Target: Trm112 family protein, from environmental samples.

Target sequence: MNRKMLEILACPIDKFHPLELFANKSDDEKVAEGTLYCQECSRFFPIIDEIPIMLPDELRDKKQDIEFLKRNIKELPEKIVKQASPWHL

Starting nanobody, numbered sequentially along the chain: QVQLVESGGGLVQAGGSLRLSCAASGFTGSIYAAAWYRQAPGKEREWVAAIIPITGSTRYADSVKGRFTISRDNAKNTVYLQMNSLKPEDTAVYYCNVYILDSGGRFGNYWGQGTQVTVSA

Co-folded model of the target and the binder:
Amino acid sequence: MNRKMLEILACPIDKFHPLELFANKSDDEKVAEGTLYCQECSRFFPIIDEIPIMLPDELRDKKQDIEFLKRNIKELPEKIVKQASPWHL
Amino acid sequence: QVQLVESGGGLVQAGGSLRLSCAASGFTGSIYAAAWYRQAPGKEREWVAAIIPITGSTRYADSVKGRFTISRDNAKNTVYLQMNSLKPEDTAVYYCNVYILDSGGRFGNYWGQGTQVTVSA
């Protein structure tokens, strides 16, 4: 994900902007792995291989999302790991 | 400008097979997620299957698991639904839903017009 996309990204559920970014693998221009978070609906959205997975709940893969949270647990605050939607650890 | 063309629907006997196609055009960039939904007369539209190509994720509704397979062709920007062991209760209009990340970094969510699948006893 190009970091400049944060200027235009909104939550796909409630259209809230701006989203919070928690980078795990990144440089000054791009985020290869990280998490986008909507503070209004408390949803998280994974960034995997530079692609932000901005999907409604019914299209999310719970098993893969849980594995993603475990893989990123050290880089994420408890509000995401323990409390986020659509699911958390 | 984004166009989705669904095809492959029709009339088939129970136990038969159909392959639905959803060809996406009129954009630059990539399909990062796709799904199939269906709507039978007098019922709400329901989710059937989803694919997230970058993670390799495929998911299915319980009612179709083991019978239906979602896939895509990266080169053709086409999403497929292989429907095997069809039952009369699979009769519905099937809709393709795609999520596109364009080359400018913008997201779009698009729906097809639907294709009728009718399964006779």

All structures and all effects on binding described here were computed by a structure prediction model; none was measured in a laboratory.

## Trial 1: A to Y at position 35, with R to L at position 106

The trial joins A to Y at position 35, in CDR1, with R to L at position 106, in CDR3. Together they bring a large predicted loss, and the starting design remains the current lead. In that design the binder's A35 packs on the target's L59, while R106 has no steady contact with the target. In the variant, neither new side chain can be placed with confidence. Tyrosine is far bulkier than alanine, so crowding near L59 may contribute, but the pair cannot be separated.

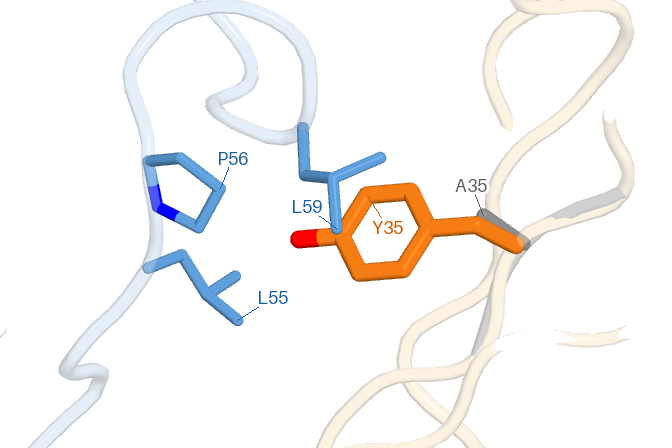
Binder edit A35Y laid onto the earlier design's pose, with the old side chain in gray, the new one in orange and target residues L55, P56 and L59 in blue. Only one of the repeated predictions is pictured each time, with dashes for its possible hydrogen bonds; the text goes by what most predictions agree on, which may be fewer bonds.

## Trial 2: Y to D at position 99

Y to D at position 99, in CDR3, is predicted to be strongly deleterious, so the current lead is unchanged. The binder's Y99 packs on the target's L55, P56 and L59, a largely nonpolar group. The model finds no reliable position for D99. A likely reason is that aspartate swaps a broad aromatic ring for a small, charged group that gains little from nonpolar neighbors.

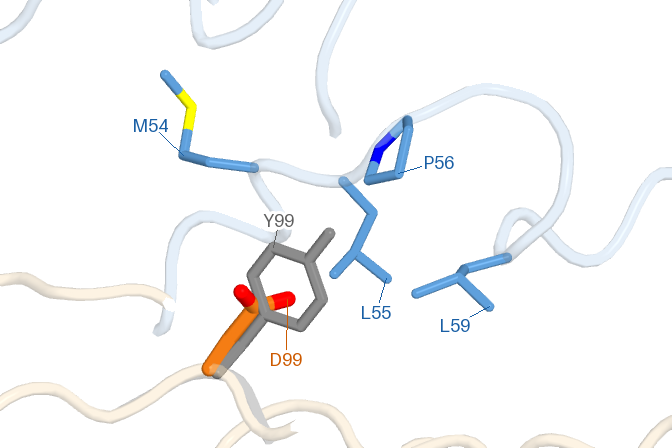
Binder edit Y99D laid onto the earlier design's pose, with target residues M54, L55, P56 and L59.

## Trial 3: F to E at position 107

F to E at position 107, in CDR3, is predicted to impair binding severely, and the current lead is still the starting design. There, the binder's F107 packs on the target's M5, L9, P52 and M54. E107 has no dependable modelled placement. Its negative charge probably suits these nonpolar residues poorly.

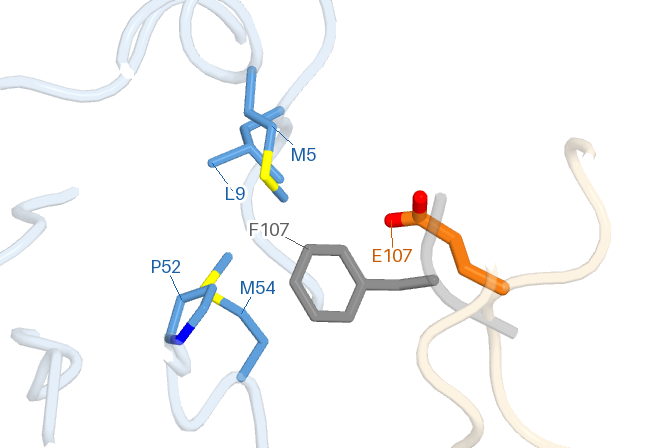
Binder edit F107E laid onto the earlier design's pose, with target residues M5, L9, P52 and M54.

## Trial 4: F to V at position 107

F to V at position 107 yields a large predicted gain, and the variant becomes the current lead. The new side chain itself does less: where F107 packed on the target's M5, L9, P52 and M54, V107 makes only light contact with M5, P52 and M54. Elsewhere in CDR3, however, the binder's L101 now packs on M5. Valine stays nonpolar but is smaller than phenylalanine, which may leave L101 room to approach. V107 is carried forward.

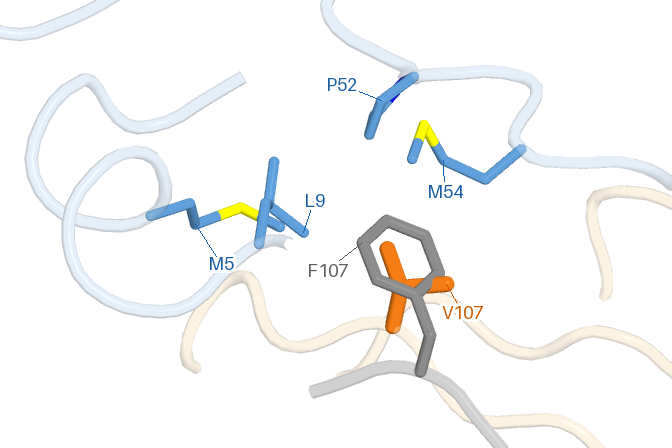
Binder edit F107V, with target residues M5, L9, P52 and M54.

## Trial 5: I to F at position 52, with L to Q at position 101

This trial pairs I to F at position 52, in CDR2, with L to Q at position 101, in CDR3. The pair is predicted to be highly deleterious, leaving the current lead in place. F52 keeps the packing on the target's L55 and adds L59. Q101 keeps I51 and gives M5 up for a side-chain hydrogen bond to the backbone of E50. Other gains are W47 on E58 and V107 on P52. Against these, Y32 loses its hydrogen bond to the backbone of M54, I54 its packing on D49, and T55 a backbone hydrogen bond to Q64. Those losses may outweigh the gains, though which edit causes them is unknown.

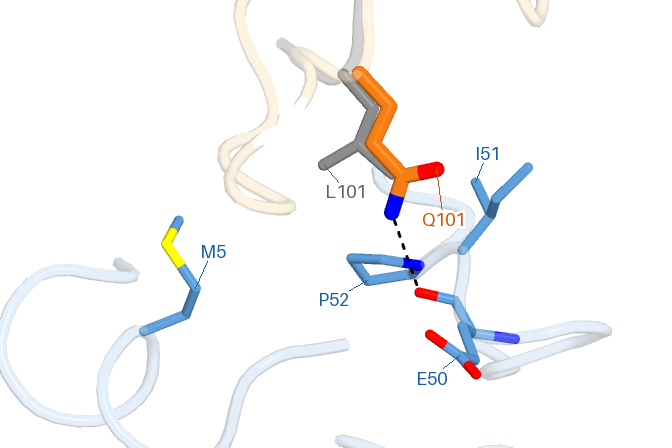
Binder edit L101Q, with target residues M5, E50, I51 and P52.

## Trial 6: Y to M at position 99

Y to M at position 99 causes a large predicted loss; the current lead does not change. Y99 packs on the target's L55, P56 and L59, whereas M99 has no trustworthy placement. Methionine is nonpolar, so greasiness alone appears insufficient here. The inference is that tyrosine's aromatic ring matters, since both methionine and the earlier aspartate lack one.

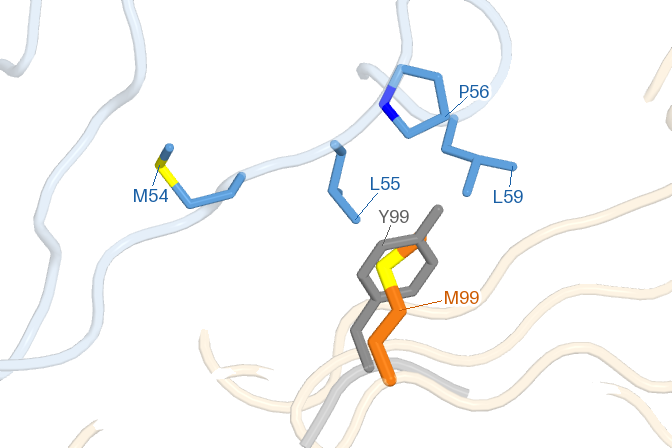
Binder edit Y99M, with target residues M54, L55, P56 and L59.

## Trial 7: S to G at position 57

S to G at position 57, in CDR2, is predicted to impair binding, by a clear but not extreme margin, and the current lead stands. The binder's S57 hydrogen-bonds to the target's D61 and packs on it. Glycine has no side chain to do either, and G57 has no steady contact with the target. Nearby, T55 loses both its backbone and its side-chain hydrogen bonds to Q64, while I54 gains packing on I48. The lost polar contacts plausibly account for the result.

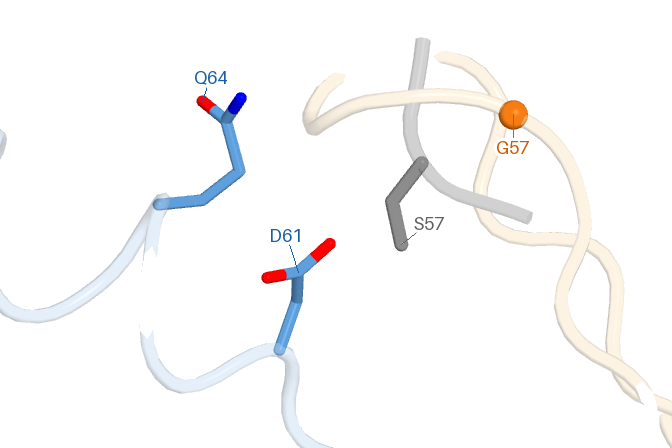
Binder edit S57G, with target residues D61 and Q64.

## Trial 8: Y to I at position 32

Y to I at position 32, in CDR1, is predicted to be very harmful to binding, and the current lead holds. The binder's Y32 packs on the target's I51, I53 and L55, and its side chain hydrogen-bonds to the backbone of M54. The model cannot settle on a position for I32. Isoleucine is nonpolar but has neither an aromatic ring nor a hydroxyl, so it cannot replace that hydrogen bond, which probably matters.

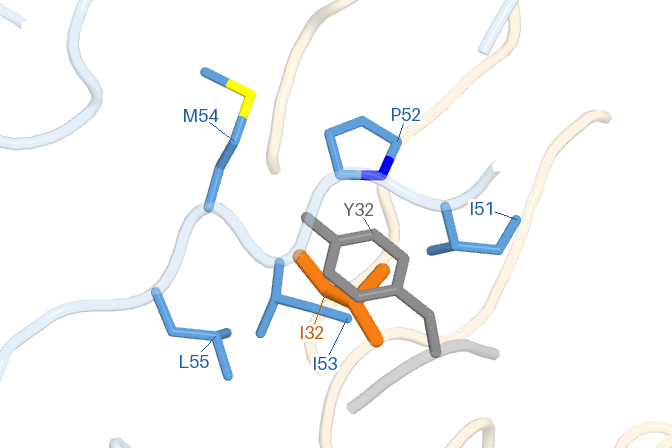
Binder edit Y32I, with target residues I51, P52, I53, M54 and L55.

## Trial 9: A to F at position 35

A to F at position 35 gives a large predicted loss, with the current lead retained. The small A35 packs on the target's L59; F35 is not confidently placed. Phenylalanine is nonpolar, so polarity is an unlikely culprit. Size is the more natural suspect, and this time no second edit clouds the picture.

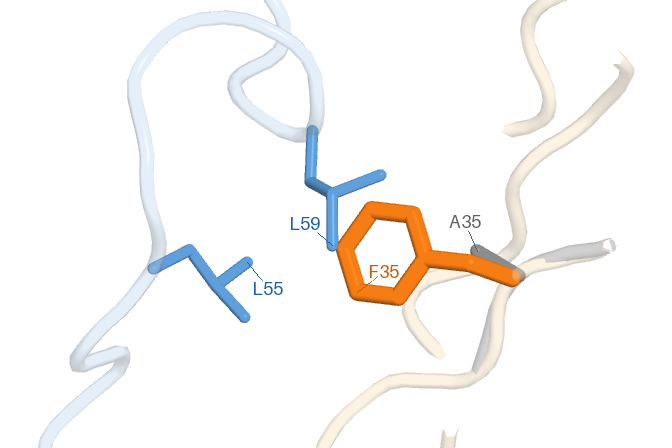
Binder edit A35F laid onto the earlier design's pose, with target residues L55 and L59.

## Trial 10: Y to V at position 32

Y to V at position 32 is predicted to weaken binding greatly, so the current lead goes on unaltered. Y32 again supplies packing on the target's I51, I53 and L55 and a side-chain hydrogen bond to the backbone of M54. V32 has no firm modelled position. Like isoleucine, valine is nonpolar but offers no ring and no hydrogen-bonding side chain.

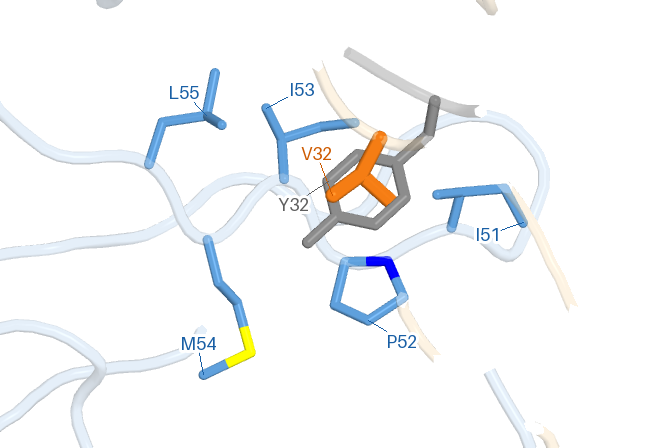
Binder edit Y32V, with target residues I51, P52, I53, M54 and L55.

## Trial 11: S to V at position 30, with L to W at position 101

Here S to V at position 30, in CDR1, is combined with L to W at position 101, in CDR3. The combination is predicted to be beneficial, a plain gain rather than a dramatic one, and it becomes the current lead. S30 had no steady contact with the target; V30 packs on I51. L101 packed on M5 and I51; W101 reaches M1, M5, L9, I51 and P52. The binder's I54 also gains packing on I48. Larger nonpolar side chains plausibly suit this nonpolar surface, but the share owed to each edit is unknown. V30 and W101 are carried forward alongside V107.

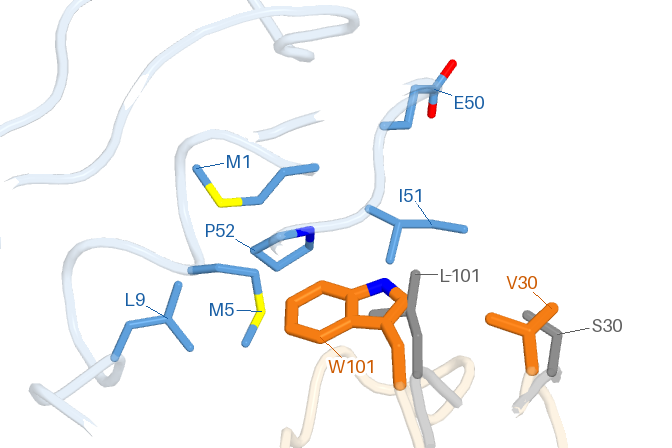
Binder edits L101W and S30V, with target residues M1, M5, L9, E50, I51 and P52.

## Trial 12: I to K at position 54, with G to Y at position 105

I to K at position 54, in CDR2, is tried with G to Y at position 105, in CDR3. A large predicted loss follows, and the current lead is kept. I54 packs on the target's I48 and D49; K54 instead forms a salt bridge with D49. Y105 makes only faint contact with M5 and I8, much as G105 did with M5 and L9. R59 gains packing on L59, but V30 loses I51, Y37 loses its packing on E58, and I52 loses L55. One new charge pair apparently does not repay the lost packing, though the edits' effects cannot be divided.

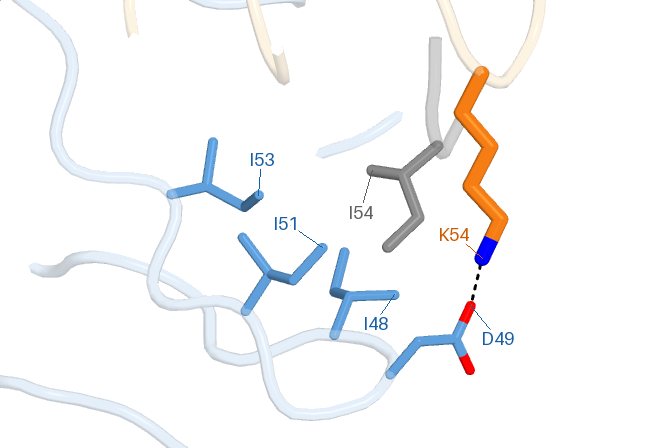
Binder edit I54K, with target residues I48, D49, I51 and I53.

## Trial 13: I to M at position 52

I to M at position 52 is predicted to be strongly unfavorable, and the current lead persists. Yet M52 still packs on the target's L55, just as I52 does. The only other recorded change is that S57 no longer packs on D61. These contacts do not explain so large a loss.

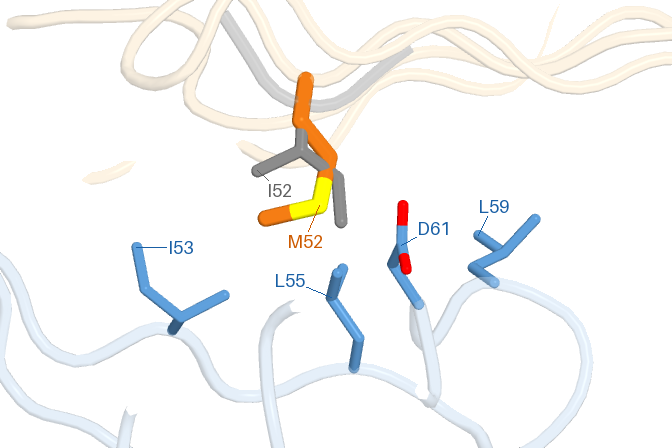
Binder edit I52M, with target residues I53, L55, L59 and D61.

## Trial 14: Y to W at position 32

Y to W at position 32 produces a large predicted loss; the current lead is untouched. In this lead Y32 packs on the target's I51, I53, M54 and L55 and hydrogen-bonds to the backbone of M54. W32 has no confident placement. Tryptophan is aromatic, so a ring by itself seems not to be enough; its greater size may be a problem.

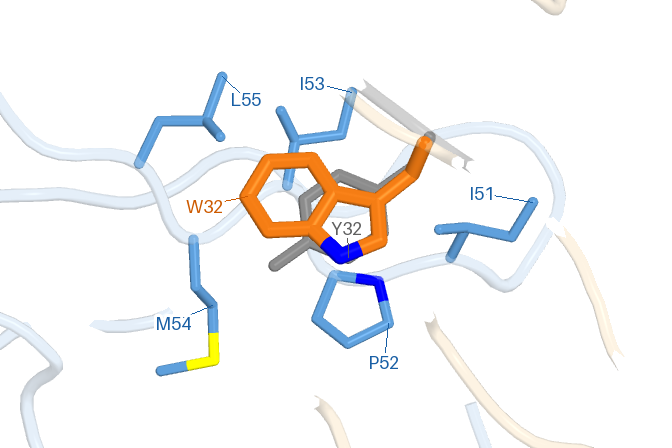
Binder edit Y32W laid onto the earlier design's pose, with target residues I51, P52, I53, M54 and L55.

## Trial 15: Y to L at position 32, with G to V at position 104

Y to L at position 32 is joined by G to V at position 104, in CDR3. Together they are predicted to impair binding badly, and the current lead remains. L32 keeps its packing on the target's M54 and L55 but loses I51, I53 and the hydrogen bond to the backbone of M54. V104 adds only slight contact with I8 to that with M5. R59 gains packing on L59 and a side-chain hydrogen bond to its backbone, while A35 loses L59 and Y37 loses both its hydrogen bond to E58 and its packing there. Leucine cannot make tyrosine's hydrogen bond, which may contribute, but V104 could share the blame.

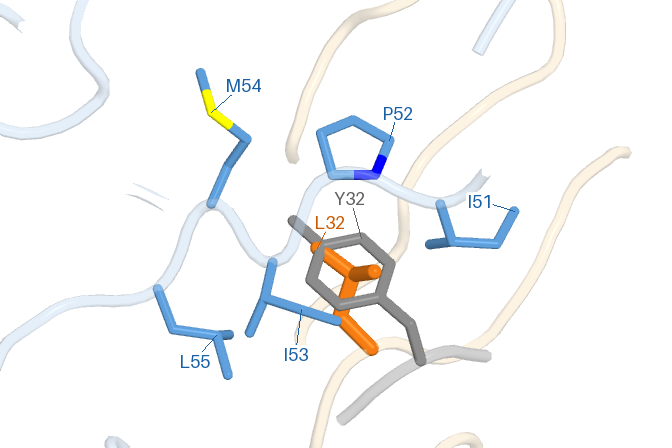
Binder edit Y32L, with target residues I51, P52, I53, M54 and L55.

## Trial 16: A to M at position 33, with S to H at position 57

This trial sets A to M at position 33, in CDR1, beside S to H at position 57, in CDR2. The predicted loss is large, and the current lead survives. A33 packs on the target's L55, and S57 both hydrogen-bonds to D61 and packs on it. Neither M33 nor H57 is placed reliably. Both replacements are bulkier, so crowding is possible, but nothing shows which one does the harm.

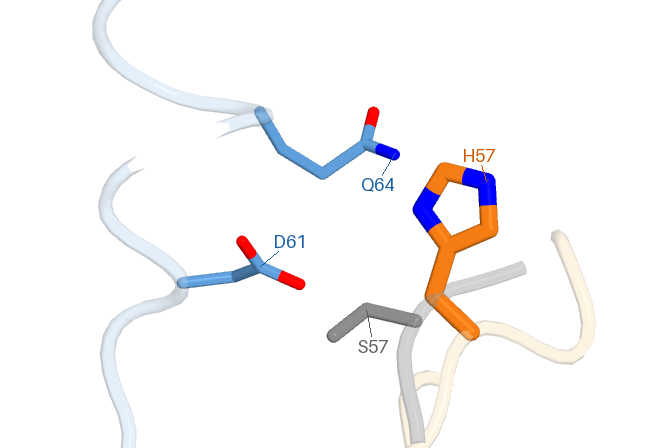
Binder edit S57H laid onto the earlier design's pose, with target residues D61 and Q64.

## Trial 17: T to N at position 55, with W to R at position 101

T to N at position 55, in CDR2, accompanies W to R at position 101, in CDR3. The two are predicted to be severely deleterious, and the current lead is not replaced. T55 packs on the target's Q64, and W101 packs on M1, M5, L9, I51 and P52. Neither N55 nor R101 has a confident position. Placing a positive charge where tryptophan met mostly nonpolar residues is a plausible cause, but N55 may also contribute.

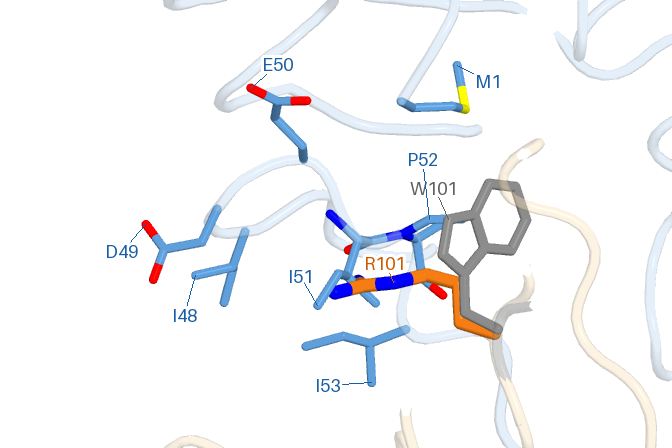
Binder edit W101R laid onto the earlier design's pose, with target residues M1, I48, D49, E50, I51, P52 and I53.

## The best design

The best design is the lead from trial 11, which carries S30V, L101W and F107V. It is predicted to bind far better than the start, with a confidently modelled interface.

Final sequence: QVQLVESGGGLVQAGGSLRLSCAASGFTGVIYAAAWYRQAPGKEREWVAAIIPITGSTRYADSVKGRFTISRDNAKNTVYLQMNSLKPEDTAVYYCNVYIWDSGGRVGNYWGQGTQVTVSA

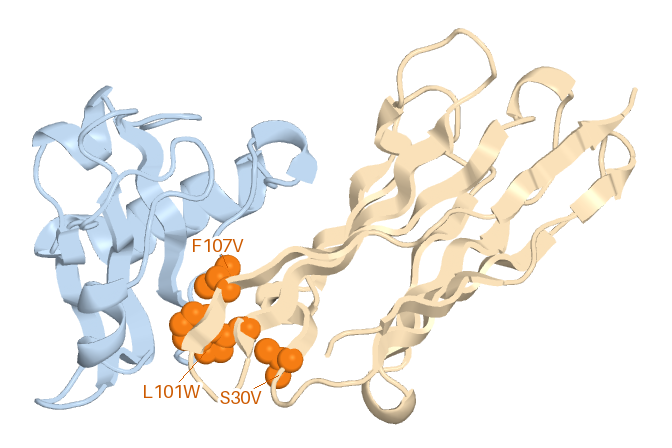
The whole final complex, with the target in pale blue, the binder in pale orange and the side chains that differ from the start as orange spheres.

## What this target wants from a binder

The predictions favor a nonpolar binding surface with polar contacts around it. In CDR3, position 99 favors tyrosine over aspartate or methionine, to cover L55, P56 and L59. Position 107 favors compact, nonpolar valine: phenylalanine does worse, and glutamate worse still. Position 101 appears to favor tryptophan over M1, M5, L9, I51 and P52, although every edit there came with another.

In CDR1, tyrosine at 32 is strongly favored. Isoleucine, valine and tryptophan each fail alone, and leucine fails alongside a second edit, which suggests that packing and the hydrogen bond to M54's backbone are needed together. Position 35 favors alanine over large aromatics. Alanine at 33 and valine at 30 fit the best design, but neither was tested in isolation.

In CDR2, position 52 favors isoleucine; methionine fails alone for reasons the contacts do not reveal. Serine at 57 is favored for its contact with D61. Isoleucine at 54 and threonine at 55 look worth keeping, on evidence from paired edits only. Y37 and R59, which contact E58, R60 and D61, were never varied.

What the predictions advise against is charge facing the nonpolar surface, bulk at position 35, and trading established packing for a single new polar contact.